# Changes to a nanobody against a Rhodococcus carrier domain-containing protein

Target, a carrier domain-containing protein from Rhodococcus: MQRSQFDSVLAALAPESVVAPDRPFSQSSIDSLGVVNILVAIEDAFGVEFDEQSLTAGMALSPDVLFDTVSNLAAA

Starting nanobody, numbered sequentially along its chain: DVQLVESGGGLVQPGGSLRLSCAASESISGIRLLAWYRQGPGEQRELVAVILRSGSAFYADSVKGRFTISRDNAKNMVYLLMSNLRPEDTAVYYCNRLSGGPWGQGTQVTVSS

Structure prediction before any mutation:
Amino acid sequence: MQRSQFDSVLAALAPESVVAPDRPFSQSSIDSLGVVNILVAIEDAFGVEFDEQSLTAGMALSPDVLFDTVSNLAAA
Amino acid sequence: DVQLVESGGGLVQPGGSLRLSCAASESISGIRLLAWYRQGPGEQRELVAVILRSGSAFYADSVKGRFTISRDNAKNMVYLLMSNLRPEDTAVYYCNRLSGGPWGQGTQVTVSS
């Protein structure tokens, strides 16, 4: 999976997060419900499925960590 | 397709409580993400709460601490317990899968003030 493709999808969902890719979502004014929405949209866009631990811990993810997580799921 | 039918709405005074119900036509035990949405007059439909298969739940900041989403997989029911209702909670409430599906008719909640 290419980072540019991931960034394009994320920019449509959370544009402020793309400019600070090492910042956890908890520090981006996005609430936990918004993060779950983002994660589900990412699932649809890349054909992956997050486990419940990832969904419940989504606020601690950053765009960088999320990209690595999605890349690993897509490679499996 | 799972059909989801909302009920339990009504007219309440500010500070009041209601419990909304969502009856599924099929088993919901395999549905990972179930949600309540609402649409106020002249507004877009907005996500209010989500519940995972495990029972873990997430809420919009505007309802956190006042609303509780729950699911009963054995009865194929999703619930929204609303407390300390405010006029801004006035809306048609909808139950659906978070990843989409057909919309039901919704159930009207009116908080009079």

All structures and all effects of sequence changes were inferred from computed predictions, not measured.

1. The short version for F58Y+Y59R: worse predicted binding than the start, which remained the working design. In the binder's CDR2, Phe58 had rested against target Ser32, Leu33, Val36 and Thr56, and tyrosine lost the Thr56 contact. Position 59 only grazed the target with either side chain. The added hydroxyl may have fitted poorly, though the changes were not separated.

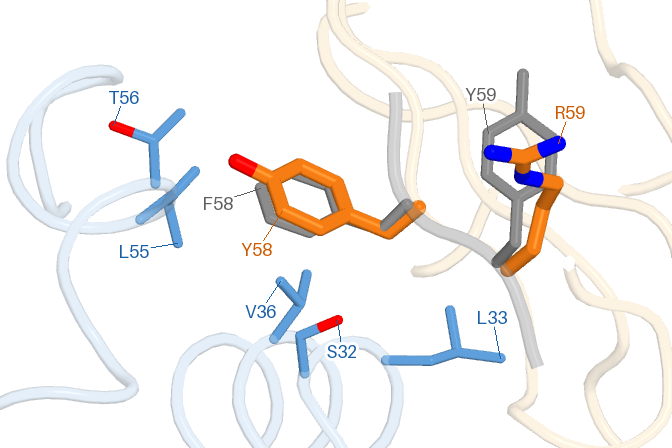
F58Y+Y59R, with old side chains in gray, new ones in orange, and target Ser32, Leu33, Val36, Leu55 and Thr56 in blue. Here and below, any dashes link polar atoms that lie close in one sampled model; the text follows the consensus of the predictions, so the two can differ.

2. L52R+Y59L: a much worse binder, by prediction. The mutant could not be placed reliably on the target, so its contacts were unknown. Leu52 in CDR2 had lain against target Glu52 and Leu55. Arginine could in principle pair with that glutamate, but its charge may have been a poor replacement for nonpolar contact with the leucine.

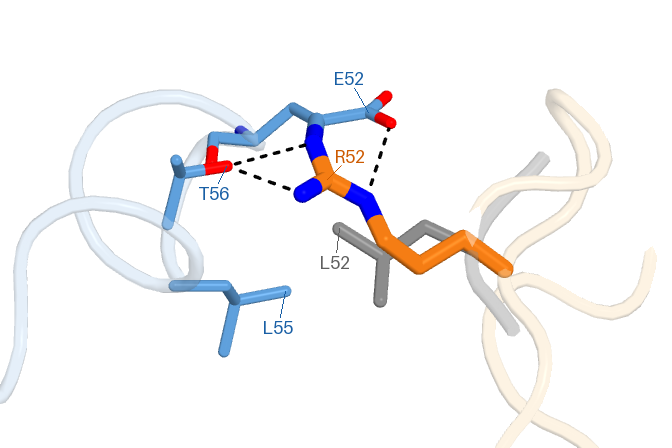
L52R beside target Glu52, Leu55 and Thr56.

3. The predicted consequence of V50W+L52R for complex formation was a large loss. No dependable binding arrangement emerged. The small Val50 of CDR2 had met target Leu33, and a bulky tryptophan could have crowded that spot. Arginine at binder position 52 was again a suspect.

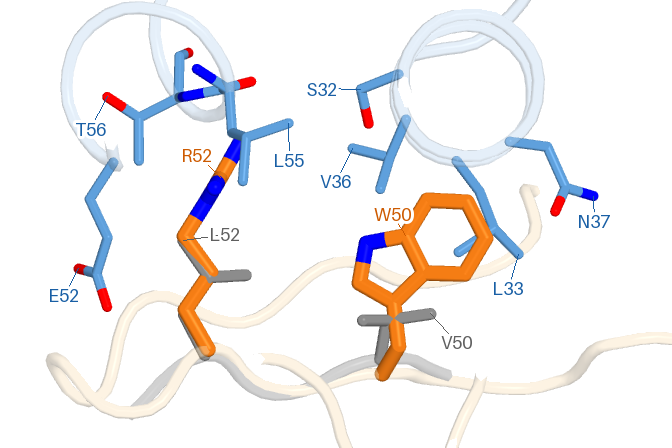
V50W+L52R laid onto the earlier design's pose, near target Leu33, Val36, Glu52 and Leu55.

4. As for R32A+L52I, the binder was predicted to end up binding far worse. Its placement became uncertain. Arg32 in CDR1 had formed a salt bridge with target Glu43, leaned on Glu49 and hydrogen-bonded to the backbone of Phe50. Alanine can supply neither polar interaction, while the branching of isoleucine may also have disturbed the fit at binder position 52.

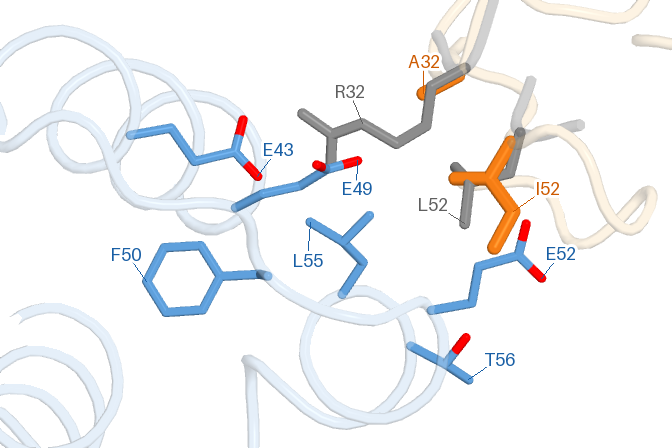
R32A+L52I with target Glu43, Glu49, Phe50, Glu52 and Leu55.

5. In short, R32K+L52N was expected to bind far worse. No trustworthy complex was obtained. Lysine kept the positive charge but lacked arginine's broad hydrogen-bonding group, and asparagine put a polar amide where the binder had covered target Leu55. Keeping the charge was therefore not enough in this pair.

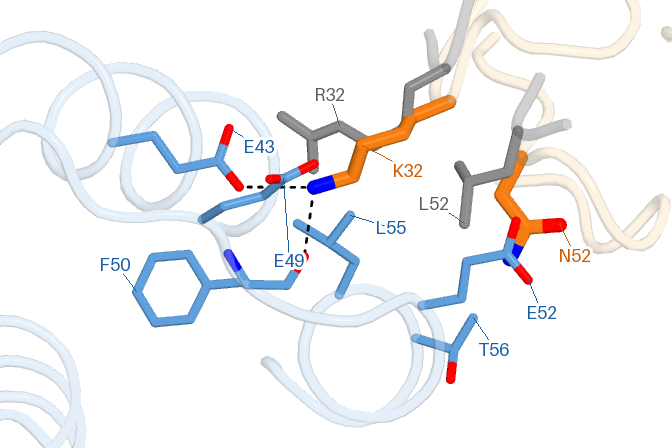
R32K+L52N with target Glu43, Glu49, Phe50, Glu52 and Leu55.

6. S56N: no real change in predicted binding. Ser56 in CDR2 had only brushed target Thr56, and the longer asparagine reached it with a hydrogen bond. Such a bond may gain little when it merely replaces bonds to water. The change was not kept.

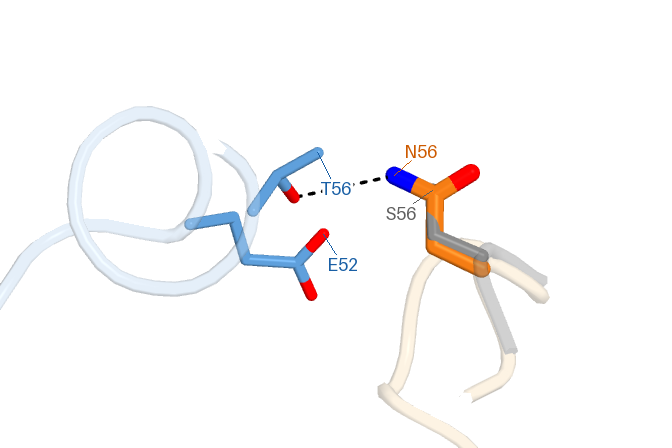
S56N beside target Glu52 and Thr56.

7. For complex formation, R32A+L52N meant a large predicted loss. The binder had no clear position on the target. Alanine removed the charge that had paired with target Glu43, while asparagine replaced the nonpolar partner of target Leu55. Either change could have done the damage.

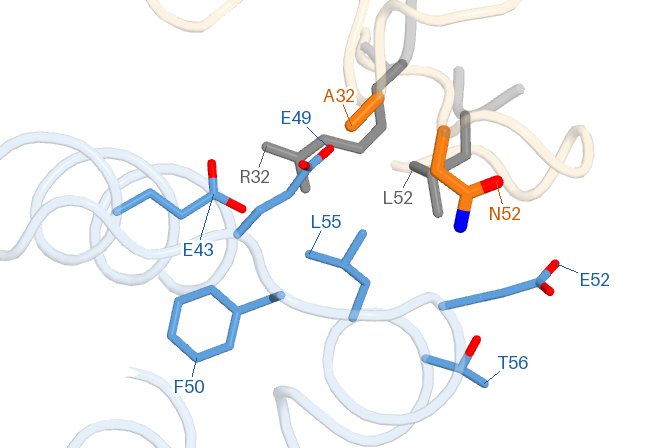
R32A+L52N near target Glu43, Phe50, Glu52 and Leu55.

8. With V50W+F58T, the binder ended up with far weaker modelled binding. Its geometry was too uncertain to interpret. Binder Val50 and Phe58 had both touched target Leu33, so enlarging one while shrinking the other plausibly spoiled the hydrophobic surface around that helix residue.

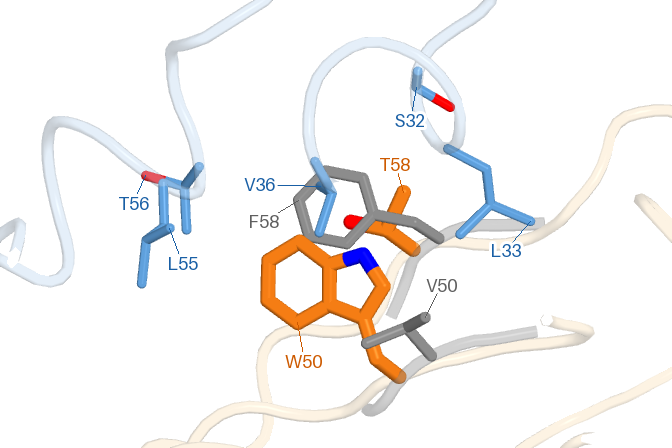
V50W+F58T near target Ser32, Leu33, Val36 and Thr56.

9. The short version for Y59Q: about the same predicted binding. Binder Tyr59 had skimmed target Ser32 and Leu33, and glutamine kept only a faint contact with the latter. The aromatic ring at this CDR2 position seemed to contribute little. The starting sequence remained the working design.

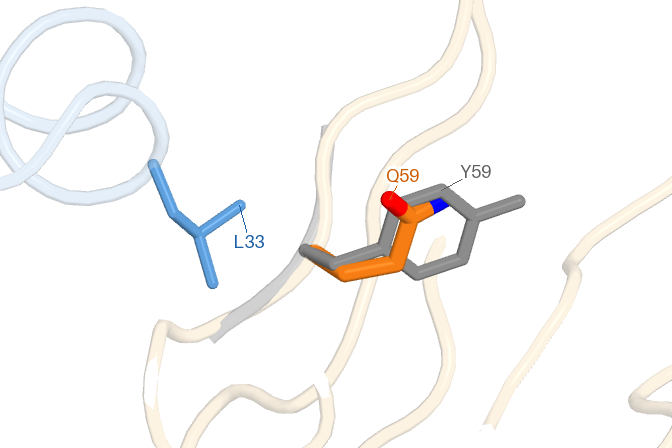
Y59Q beside target Leu33.

10. V50P+L52G: a far poorer binder in the prediction. Pro50 still met target Leu33, but Gly52, having no side chain, lost target Leu55 and hardly reached Glu52. Binder Phe58 traded target Leu33 for Leu55, and framework Asp61 stopped resting on target Asp31. The missing leucine probably mattered, although proline and glycine could also have altered the CDR2 backbone.

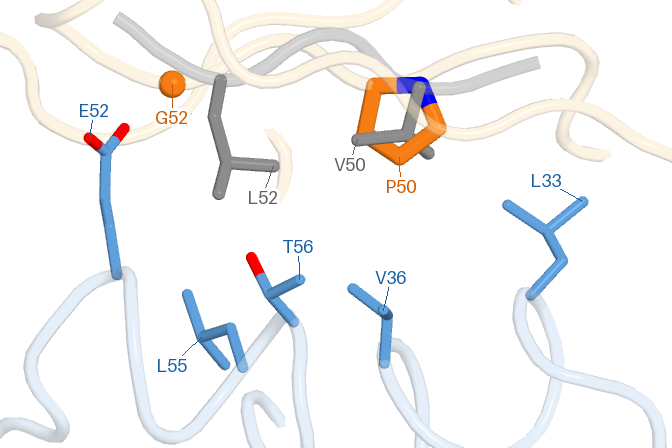
V50P+L52G with target Leu33, Val36, Glu52 and Leu55.

11. The computed effect of F58H+L98I on complex formation was negligible. His58 preserved the phenylalanine's contacts and added hydrogen bonds to target Ser32 and the Leu55 backbone. In CDR3, Ile98 met target Val40 as leucine had. Binder Arg32 also gained a salt bridge to target Glu49 and contact with Leu55. These additions brought no evident benefit, and the pair was not kept.

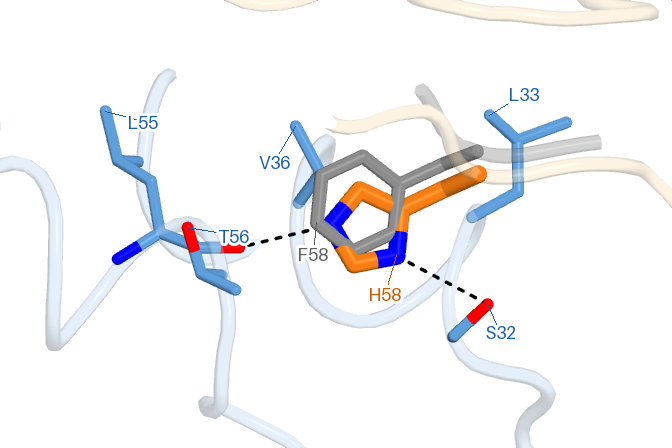
F58H among target Ser32, Leu33, Val36, Leu55 and Thr56.

12. As for R32H+L33W, the binder was expected to bind far worse. It could not be positioned with confidence. Histidine is shorter than arginine and mostly neutral, so it probably could not maintain the bridge to target Glu43. The binder's own Leu33, in CDR1, had lightly touched target Val40 and Leu55, and whether tryptophan fitted there remained unresolved.

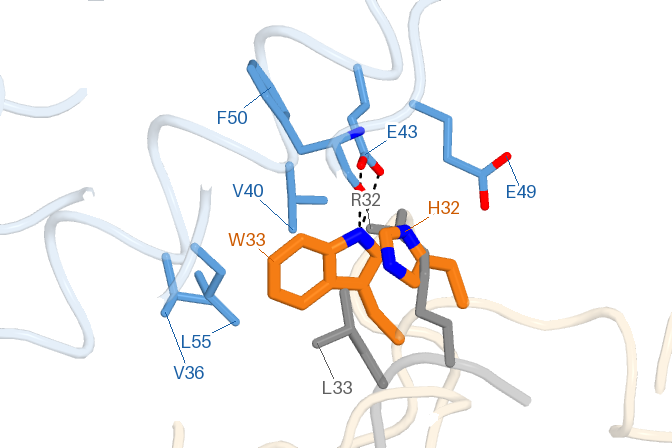
R32H+L33W near target Val40, Glu43, Glu49, Phe50 and Leu55.

13. In brief, L52F+S56V was predicted to bind better, and it became the working design. Phe52 retained target Glu52 and Leu55 and extended to Thr56, whereas Val56 only grazed the target. Binder Ser99 gained a hydrogen bond to target Asp44, while Arg32 lost contact with target Glu49 and Ser54 lost its backbone hydrogen bond to target Glu52. Broader coverage by the ring was a plausible explanation, but neither change was tested alone.

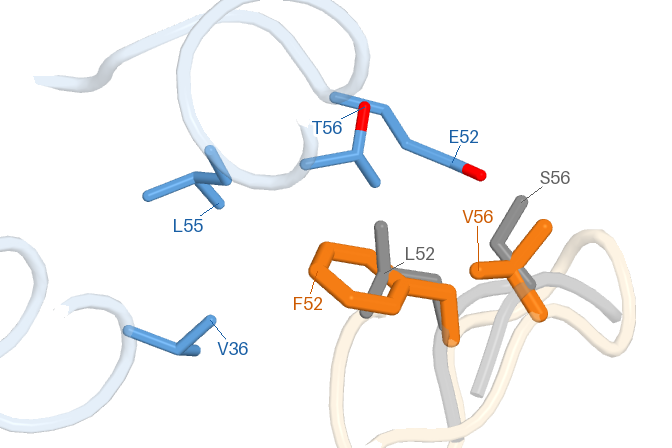
L52F+S56V with target Val36, Glu52, Leu55 and Thr56.

14. S99P: a better predicted binder than the new working design, and the change was carried forward. This CDR3 position exchanged its hydrogen bond to target Asp44 for nonpolar contact with target Val40. Here the gain belonged to a single change. It may have reflected that packing, or proline's stiffening of the loop.

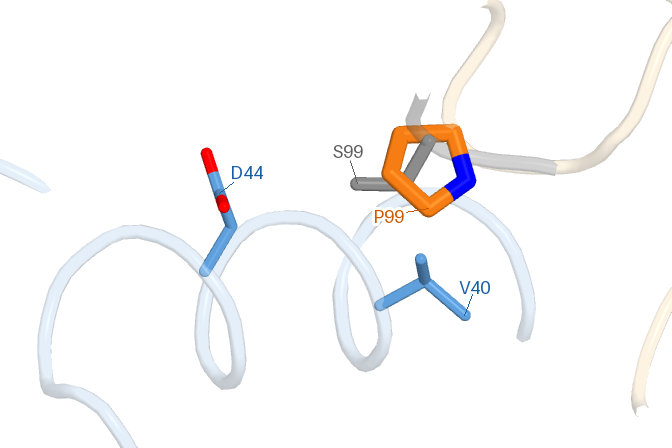
S99P beside target Val40 and Asp44.

15. The predicted consequence of L33F+Y59L for complex formation was a gain, and both changes joined the working design. Binder Leu33 had by now only brushed target Val40, whereas Phe33 settled against Val40 and Leu55. Leu59 stayed peripheral. Binder Arg32 regained target Glu49, Phe52 exchanged target Thr56 for Val36, and Pro99 came against target Asp44. The new ring probably filled a hydrophobic gap, though its effect was not isolated.

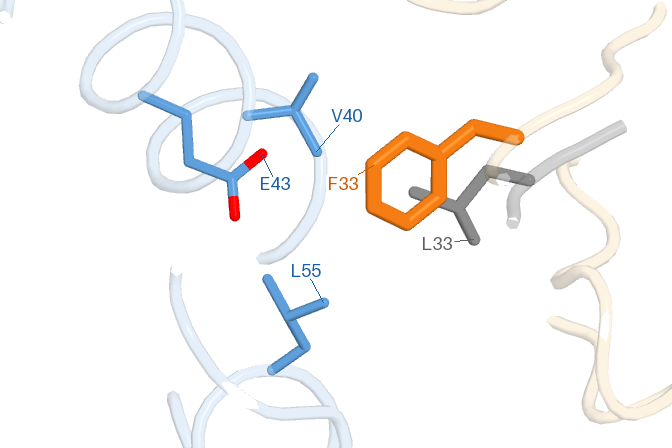
L33F near target Val40, Glu43 and Leu55.

16. As for R32Y, the binder ended up with worse predicted binding, so arginine stayed. Tyrosine made no consistent contact, forfeiting the salt bridge to target Glu43, the contact with Glu49 and the hydrogen bond to the Phe50 backbone. This single change suggested that the acidic patch favored a long, positively charged hydrogen-bond donor over a neutral ring.

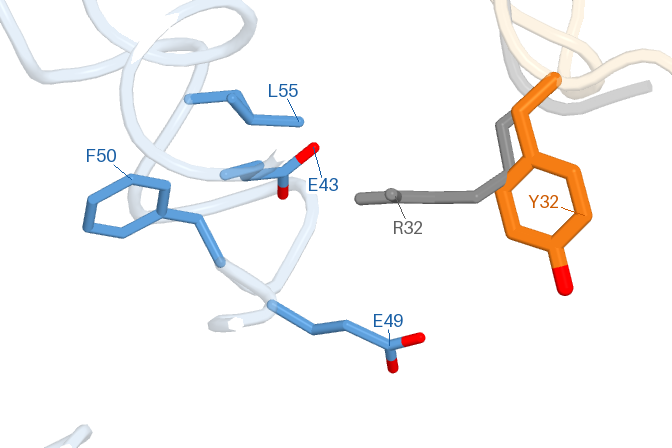
R32Y with target Glu43, Glu49, Phe50 and Leu55.

The best design carried L33F+L52F+S56V+Y59L+S99P. It was predicted to bind far better than the start, with a confidently modelled interface.

Final sequence: DVQLVESGGGLVQPGGSLRLSCAASESISGIRFLAWYRQGPGEQRELVAVIFRSGVAFLADSVKGRFTISRDNAKNMVYLLMSNLRPEDTAVYYCNRLPGGPWGQGTQVTVSS

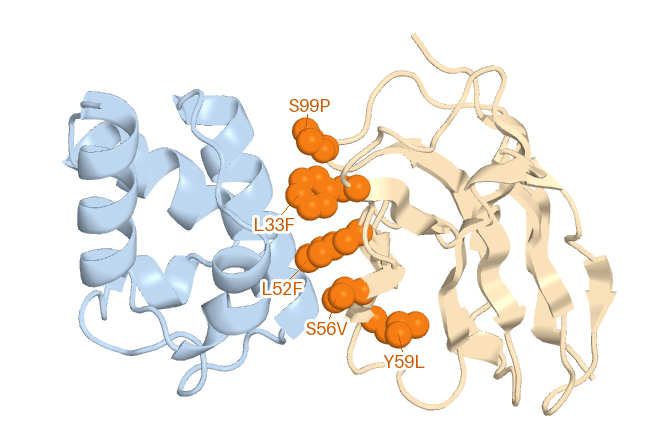
The whole final complex, with the target in pale blue, the binder in pale orange and side chains that differ from the start as orange spheres.

The predictions favored a binder that combined hydrophobic coverage of the target's helices with arginine at position 32, facing target Glu43. The preferred design had phenylalanine at binder positions 33 and 52, together covering target Val36, Val40 and Leu55. Around target Leu33 it kept framework Leu47, a compact Val50 and a ring at 58, where histidine also appeared tolerable. In CDR3, an aliphatic residue at 98 and proline at 99 suited the helix bearing target Val40 and Asp44. Binder positions 56 and 59 seemed more forgiving, and extra hydrogen bonds did not by themselves improve predicted binding.

The predictions argued against replacing binder Arg32. They also disfavored small, polar or charged residues at 52, tryptophan or proline at 50, and threonine or tyrosine at 58, although these warnings rested entirely on paired changes.